# Mutating a minibinder against a ParE-like toxin

The target is a ParE-like toxin domain-containing protein from a bacterial type II toxin-antitoxin system.

Target sequence: MKIFQMMRFKNYAKKLPRHFQQVVLDAVEDIMANPDAGELKKGDLAGFRVHKFTMGRQLILMAYKVENDSLVLYQAGPHENFYKNLKRYLKEIGG

Starting binder, our first template: QNEDYKKEEISIKEMKLEFIKRSLDFLLGQLKEAEESGASSERREEIQKEYDEYKELFDEVKQ

This is the structural model for those sequences.
């Protein structure tokens, strides 16, 4: 399975404190092991799945799609405003 | 069609290397700041040792 990352995900991962970067890497590996386990979204976010994991004391969400046997990582961040930010991002990139 | 549409193919190995590279860039910045502020040789050696450890890890993962 190929992995693709959108620029928003790449920038999030690059800005994390160094000790949290492995947590994000582990989450990506979990998704690759079971891409269908993430919560399938509907409505404005149809086609997205969301994986949840803990980083420190925070619940973090990761939005992704599976397309043609490829994993596409869109956004990661805390639950607060997560879906609002994702919808804004998708509108900005024309999707 | 700007950079925001662009998706980038990446492997787990490449993600590991990017994370290590960020640590190296951070530590290089710390070394420069320590030099410019006149930090103690002990402080500069601490930063250098950490940099060297990450550099070795980078080389191992890359190979």
């Amino acid at each position: 399975m190929k992995i693709f990352q959108m620029m928003r995900f790449k920038n999030y991962a690059k800005k994390l404190p160094r000790h949290f970067q492995q947590v994000v890497l582990d989450a990506v590996e979990d998704i690759m092991a079971n891409p269908d386990a993430g919560e399938l979204k509907k409505g404005d976010l149809a086609g997205f799945r969301v994986h949840k994991f803990t980083m420190g004391r925070q619940l973090i969400l990761m939005a992704y799609k599976v397309e043609n046997d490829s994993l596409v990582l869109y956004q990661a961040g805390p639950h607060e405003n997560f879906y609002k930010n994702l919808k804004r991002y998708l509108k900005e990139i024309g999707g | 069609q700007n950079e925001d549409y662009k998706k980038e193919e990446i492997s787990i190995k490449e993600m590991k290397l990017e994370f290590i590279k960020r640590s190296l860039d951070f530590l290089l910045g710390q070394l420069k700041e320590a030099e410019e502020s006149g930090a103690s040789s002990e402080r500069r050696e601490e930063i250098q040792k950490e940099y060297d450890e990450y550099k070795e890890l980078f080389d191992e993962v890359k190979q």

All structures and effects described here are computed predictions, unverified by experiment.

## E9R

Glu9, on the binder's strand, rests against target Phe4. Is E9R likely to make the binder stickier?

Prediction: No, binding is likely unchanged, and the template stays. Arg9 keeps the contact and also meets target Lys2, where repulsion between positive charges may offset the added packing.

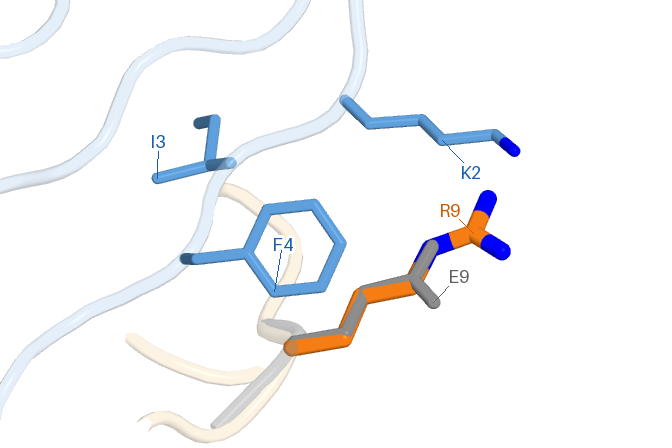
E9R, with the old side chain in gray, the new in orange, and target Lys2, Ile3 and Phe4 in blue. Dashes in these pictures mark polar contacts in a single prediction; the description keeps to bonds found in a majority of the models.

## K7I

Lys7, on the same strand, also touches target Phe4. Would you agree with a colleague who suspects that K7I weakens binding?

Prediction: No, modelled binding is comparable, so Lys7 stays. Isoleucine touches both Phe4 and Met6 of the target, with no evident benefit.

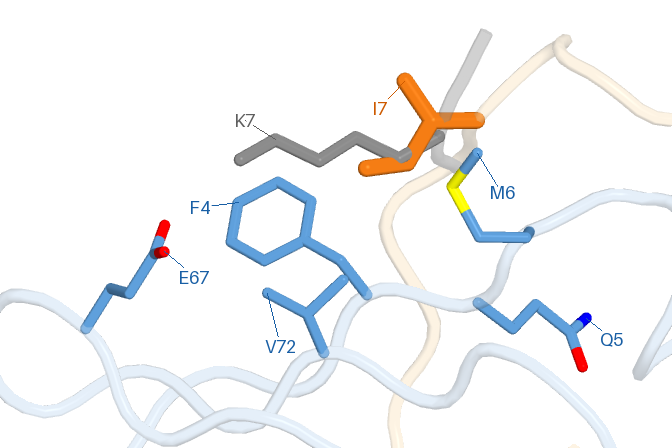
K7I beside target Phe4, Gln5 and Met6.

## Y5F, E8G and I12V

Binder loop residue Tyr5 touches target Ile93. Binder Glu8 pairs its backbone with target Gln5 and forms a salt bridge with Lys10. Ile12, in the binder's first helix, meets target Ile3, Leu25, Glu29 and Met32. How does Y5F/E8G/I12V compare with the template?

Prediction: Its computed affinity falls short, and it is dropped. No reliable bound structure emerges. Glycine removes a charge and may loosen the strand, but the three effects cannot be separated.

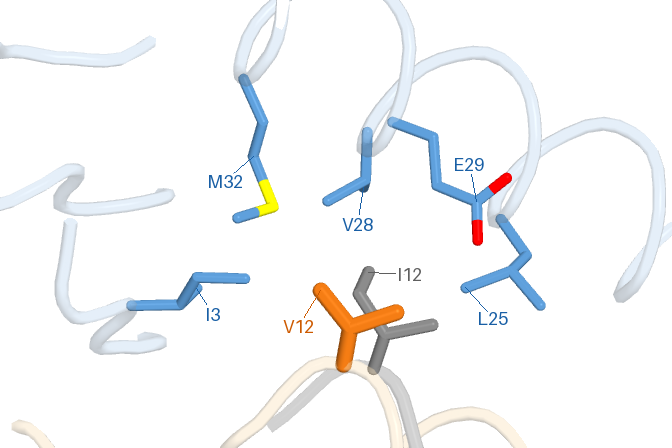
I12V among target Ile3, Leu25, Val28, Glu29 and Met32.

## K7V, E9S and E18Q

Binder Lys7 and Glu9 lie against target Phe4, while Glu18, in the binder's first helix, grazes target Gln5. What happens if we combine K7V, E9S and E18Q?

Prediction: Binding is expected to weaken, so the template stands. The mutant's placement is uncertain, leaving no contacts to explain the loss.

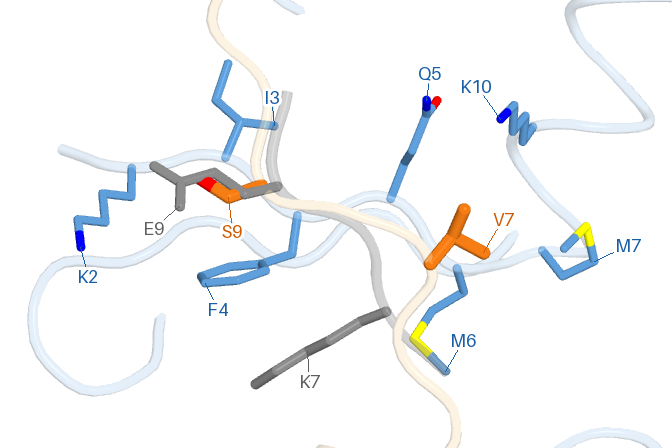
K7V and E9S near target Lys2, Phe4 and Met6.

## I10V, F19L and R22A

Binder loop residue Ile10 bonds to the backbone of target Ile3 and touches Gln5. In the binder's first helix, Phe19 meets target Ala13 and Gln21, and Arg22 hydrogen-bonds to the target backbone at Lys14 and Leu16. Are I10V, F19L and R22A likely to make the binder stickier?

Prediction: Yes, likely stickier, and this becomes the template. Val10 keeps the old contacts, Leu19 adds target Lys14 and Leu25, and Ala22 loses the hydrogen bonds but still touches target Lys14. Binder Met15 now reaches target Phe9, and binder Glu18 bonds with target Gln5 and Lys10. Smaller side chains may let the helix settle better, though no single mutation can take the credit.

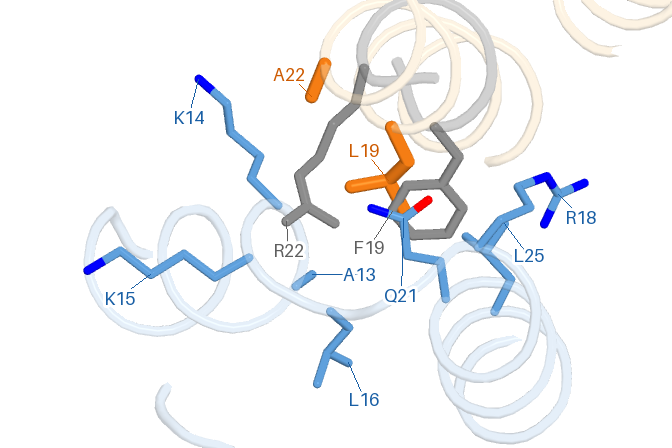
F19L and R22A facing target Ala13, Lys14, Leu16, Gln21 and Leu25.

## D4E

In this template, binder loop residue Asp4 only brushes target Met6, Tyr89 and Ile93. Is it true that D4E binds more poorly?

Prediction: No, expected binding is comparable, and Asp4 stays. The longer glutamate forms a salt bridge with target Arg8 and a backbone hydrogen bond to Tyr89. Perhaps ordering the loop costs as much as these return.

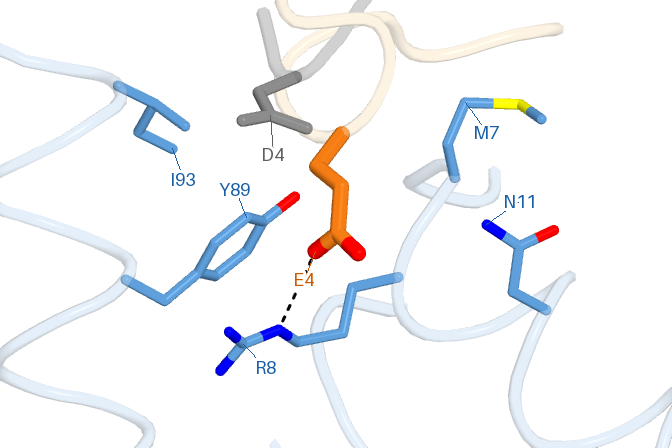
D4E near target Arg8, Tyr89 and Ile93.

## M15Y

Met15, in the binder's first helix, nestles against target Phe9, Leu25 and Val28. How does M15Y compare with the template in affinity?

Prediction: It is computed to fall far short, and Met15 stays. The model finds no dependable binding arrangement. A rigid ring with a polar hydroxyl probably fits this hydrophobic patch less well than flexible methionine.

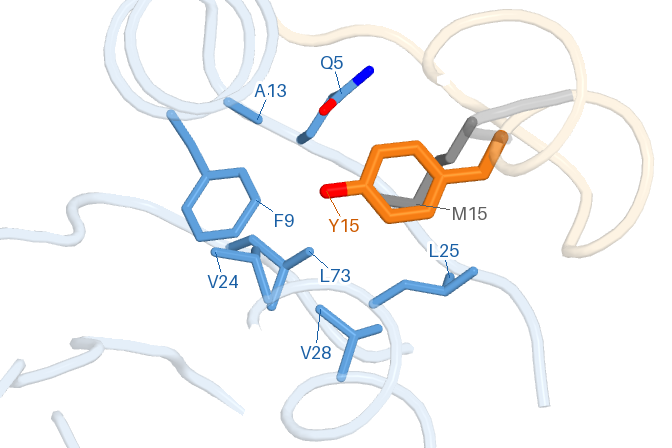
M15Y among target Phe9, Ala13, Leu25 and Val28.

## K16Y

Next along the helix, binder Lys16 leans on target Leu25. What happens to binding with K16Y?

Prediction: It weakens in the model, so we keep lysine. Tyrosine retains target Leu25 and adds packing and a hydrogen bond with Gln22. These contacts do not explain the decline.

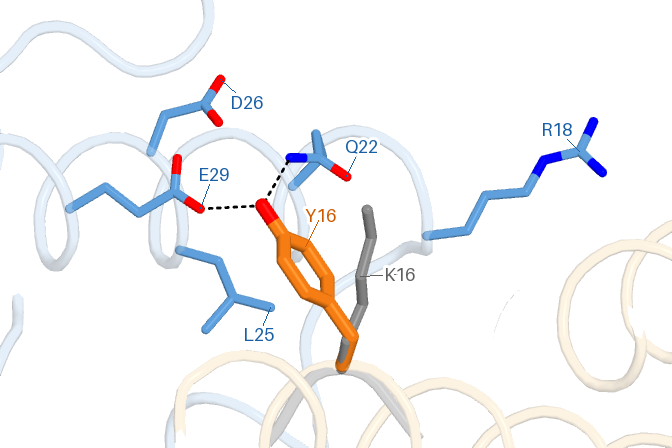
K16Y beside target Arg18, Gln22 and Leu25.

## Y5W, E8L and E9F

Binder Tyr5 touches target Ile93, Glu8 bonds with target Gln5 and Lys10, and Glu9 meets target Phe4. Are the more hydrophobic Y5W, E8L and E9F likely to make the binder stickier?

Prediction: No, likely far less sticky, and the mutant is set aside. It cannot be placed with confidence. Losing Glu8's salt bridge is one possible cause, but either new ring could contribute.

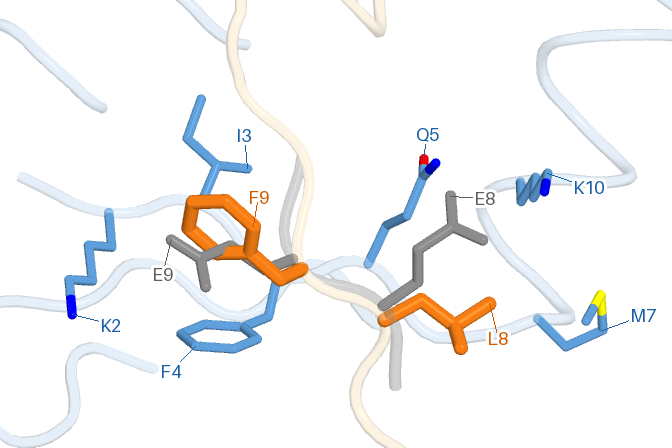
E8L and E9F opposite target Phe4, Gln5 and Lys10.

## Y5R, K6L and L19F

In the binder's opening loop, Tyr5 contacts target Ile93 and Lys6 skims target Gln5, Met6 and Met7. Binder Leu19 meets target Ala13, Lys14, Gln21 and Leu25. If a colleague expects poorer binding from Y5R/K6L/L19F, would you agree?

Prediction: No, computed binding is comparable, and the template holds. Arg5 has no lasting contact, but Leu6 takes over target Ile93 and pairs backbones with Met7, while binder Glu3 gains target Tyr74. These changes may cancel. Phe19 keeps leucine's partners, suggesting that either residue can fit.

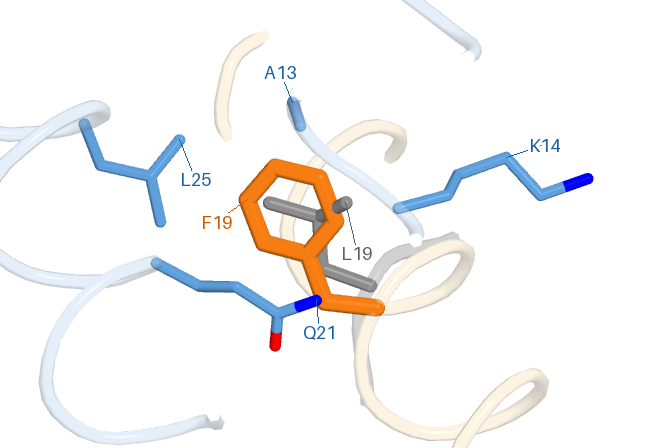
L19F against target Ala13, Lys14, Gln21 and Leu25.

## K16W

Binder Lys16 lies alongside target Leu25. Where does K16W stand relative to the template?

Prediction: Its expected affinity is far lower, and it is discarded. No trustworthy complex emerges. Together with K16Y, this suggests that bulky aromatics are poor substitutes for a flexible, positive side chain here.

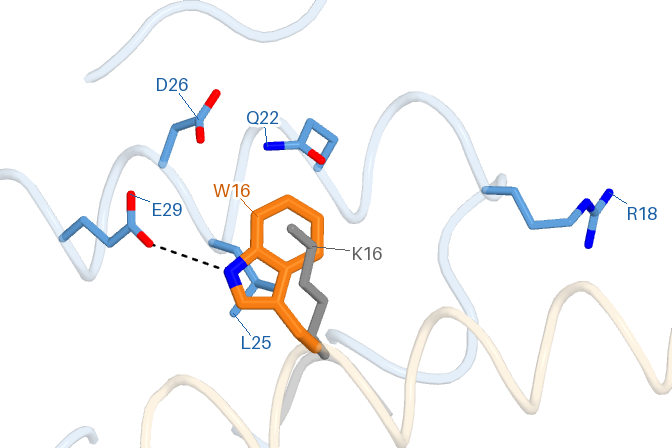
K16W near target Gln22, Leu25, Asp26 and Glu29.

## E9K

Back on the strand, binder Glu9 touches target Phe4. What happens if we choose E9K?

Prediction: Modelled binding hardly moves, and Glu9 stays. Like arginine, lysine touches target Phe4 and the like-charged Lys2, so packing and repulsion may again balance.

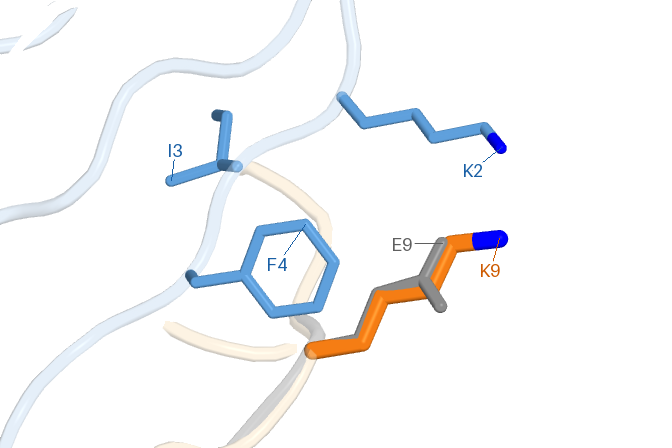
E9K beside target Lys2, Ile3 and Phe4.

## I12M

Binder Ile12 now contacts target Ile3, Val28, Glu29 and Met32. Is I12M likely to make the binder stickier?

Prediction: Yes, likely stickier, and Met12 joins the template. It trades target Met32 for Leu25 and keeps the rest, while binder Leu19 gains a backbone hydrogen bond to target Gln21. An unbranched hydrophobic chain may follow this surface more easily.

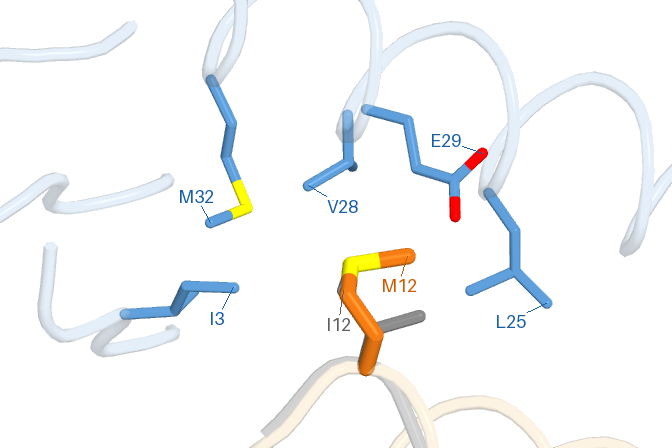
I12M among target Ile3, Leu25, Val28, Glu29 and Met32.

## E8S, M15I and I20Y

Binder Glu8 engages target Gln5 and Lys10. In the binder's first helix, Met15 touches target Phe9 and Leu25, and Ile20 touches target Arg18. Is it true that E8S/M15I/I20Y binds more poorly?

Prediction: Yes, far more poorly in the model, so the template stays. Its position on the target is unresolved. Glu8 and Met15 were each replaced in earlier losing mutants, making both suspects, but neither is isolated here.

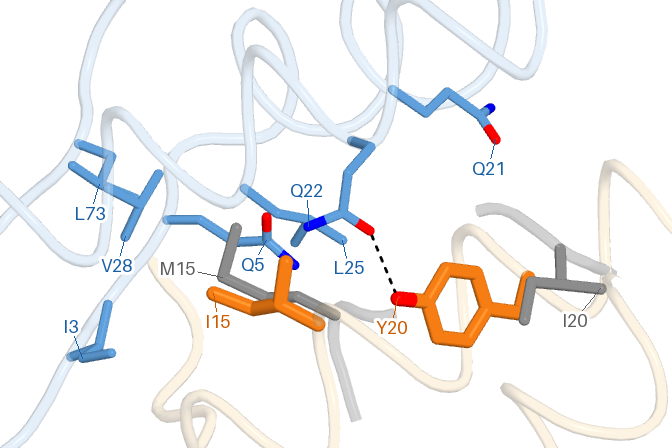
M15I and I20Y near target Gln21, Gln22, Leu25 and Val28.

## K16W with Met12

In the current template, binder Lys16 touches target Leu25 and sits near the like-charged Arg18. How does K16W compare in this setting?

Prediction: Its computed affinity falls far short, and Lys16 remains. Tryptophan meets target Gln22 and Leu25, but binder Leu19 loses its hydrogen bond, and Ile20 and Ala22 lose contact with target Arg18 and Lys14, respectively. The ring may displace the helix.

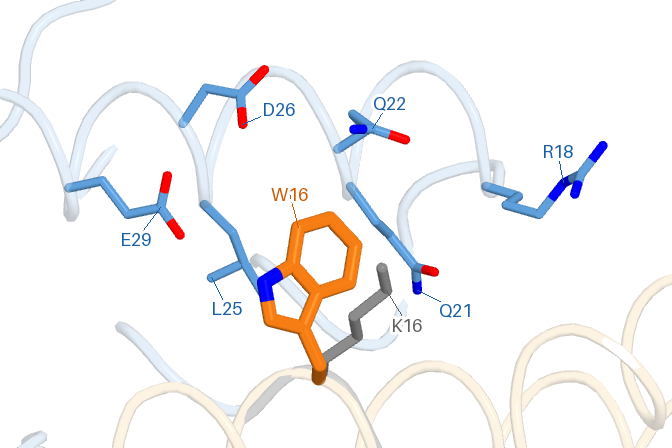
K16W beside target Arg18, Gln21, Gln22 and Leu25.

## F26R

Phe26, farther along the binder's first helix, originally touched target Arg18 but now has no consistent partner. What happens with F26R?

Prediction: Binding is expected to improve, and Arg26 enters the template. It hydrogen-bonds to the target backbone at Lys14 and Leu16, as binder Arg22 once did. Arginine's reach and hydrogen-bond donors probably suit the carbonyls there.

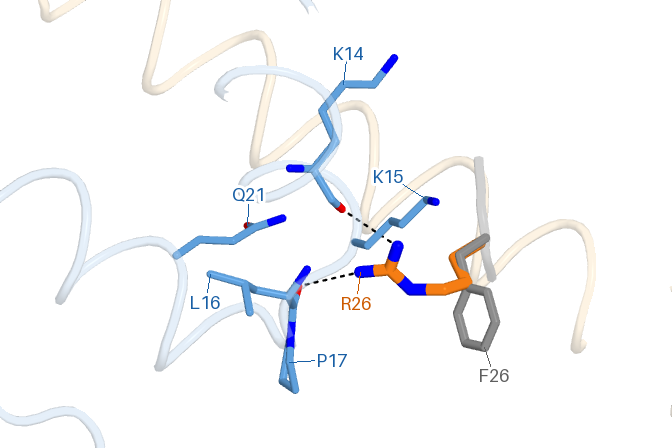
F26R near target Lys14, Lys15 and Leu16.

## E18W

Binder Glu18 has a hydrogen bond to target Gln5 and a salt bridge to Lys10. Is E18W likely to make the binder stickier?

Prediction: No, likely much less sticky, so Glu18 stays. Tryptophan still bonds to target Gln5 and lies against Lys10 and Lys14, but the salt bridge disappears. So do the hydrogen bonds from binder Leu19 to target Gln21 and from binder Arg26 to target Leu16. The added packing apparently cannot repay these losses.

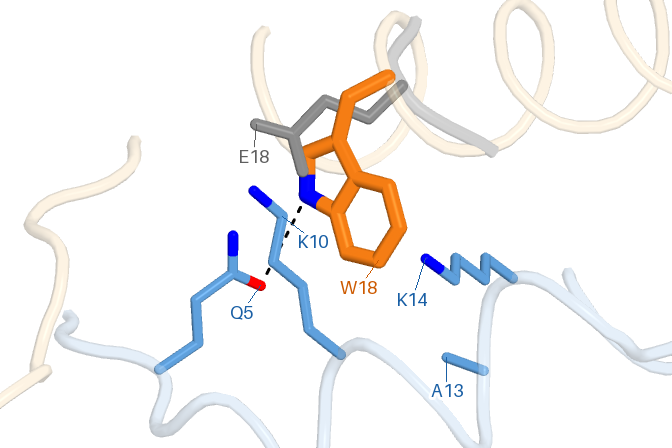
E18W among target Gln5, Lys10, Ala13 and Lys14.

## L57E

Leu57, in the binder's second helix, scarcely reaches target Arg18. Would you side with a colleague who thinks L57E weakens binding?

Prediction: No, modelled binding is stronger, and this becomes the template. Glu57 forms a salt bridge with target Arg18, plausibly turning a marginal contact into a useful attraction.

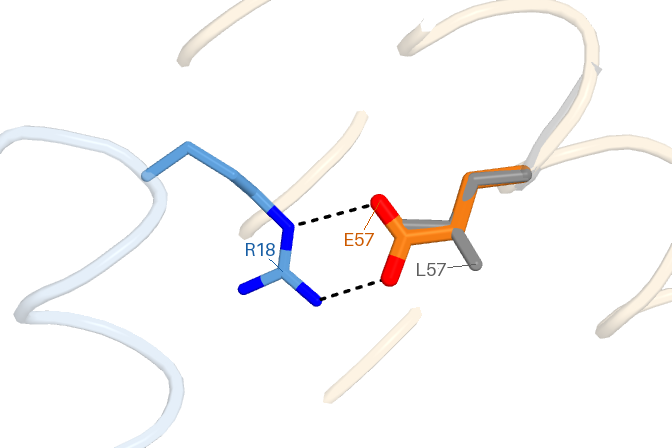
L57E beside target Arg18.

## What does this target want?

The best design carries I10V, I12M, F19L, R22A, F26R and L57E, and is predicted to bind far better than the starting binder.

Final sequence: QNEDYKKEEVSMKEMKLELIKASLDRLLGQLKEAEESGASSERREEIQKEYDEYKEEFDEVKQ

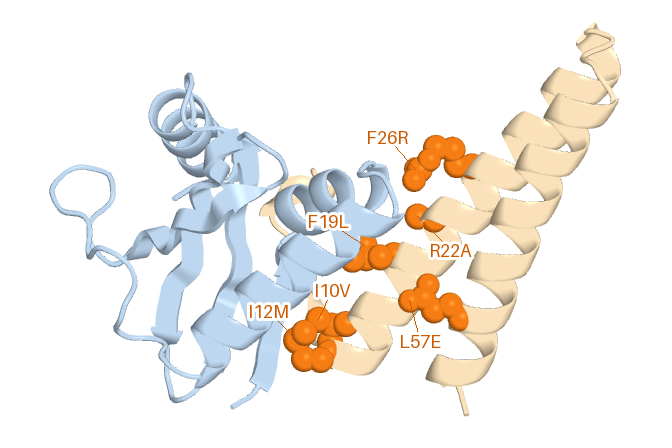
The final complex, with the target pale blue, the binder pale orange and the mutated side chains as orange spheres.

The predictions favor a binder that pairs its backbone, at positions 8 and 10, with target Gln5 and Ile3. Beside it, a helix covers the patch around target Leu25 with hydrophobic side chains: flexible methionines at 12 and 15, and leucine or perhaps phenylalanine at 19.

Around that core, they favor matched polar partners: binder Glu8 and Glu18 for target Lys10, binder Glu57 for target Arg18, and binder Arg26 for the target backbone at Lys14 and Leu16. The single mutations tried at binder positions 4, 7 and 9 make little predicted difference.

The predictions argue against large aromatics at binder positions 15, 16 and 18, even where they add contacts. They also caution against replacing binder Glu8, though that evidence comes only from combined mutations.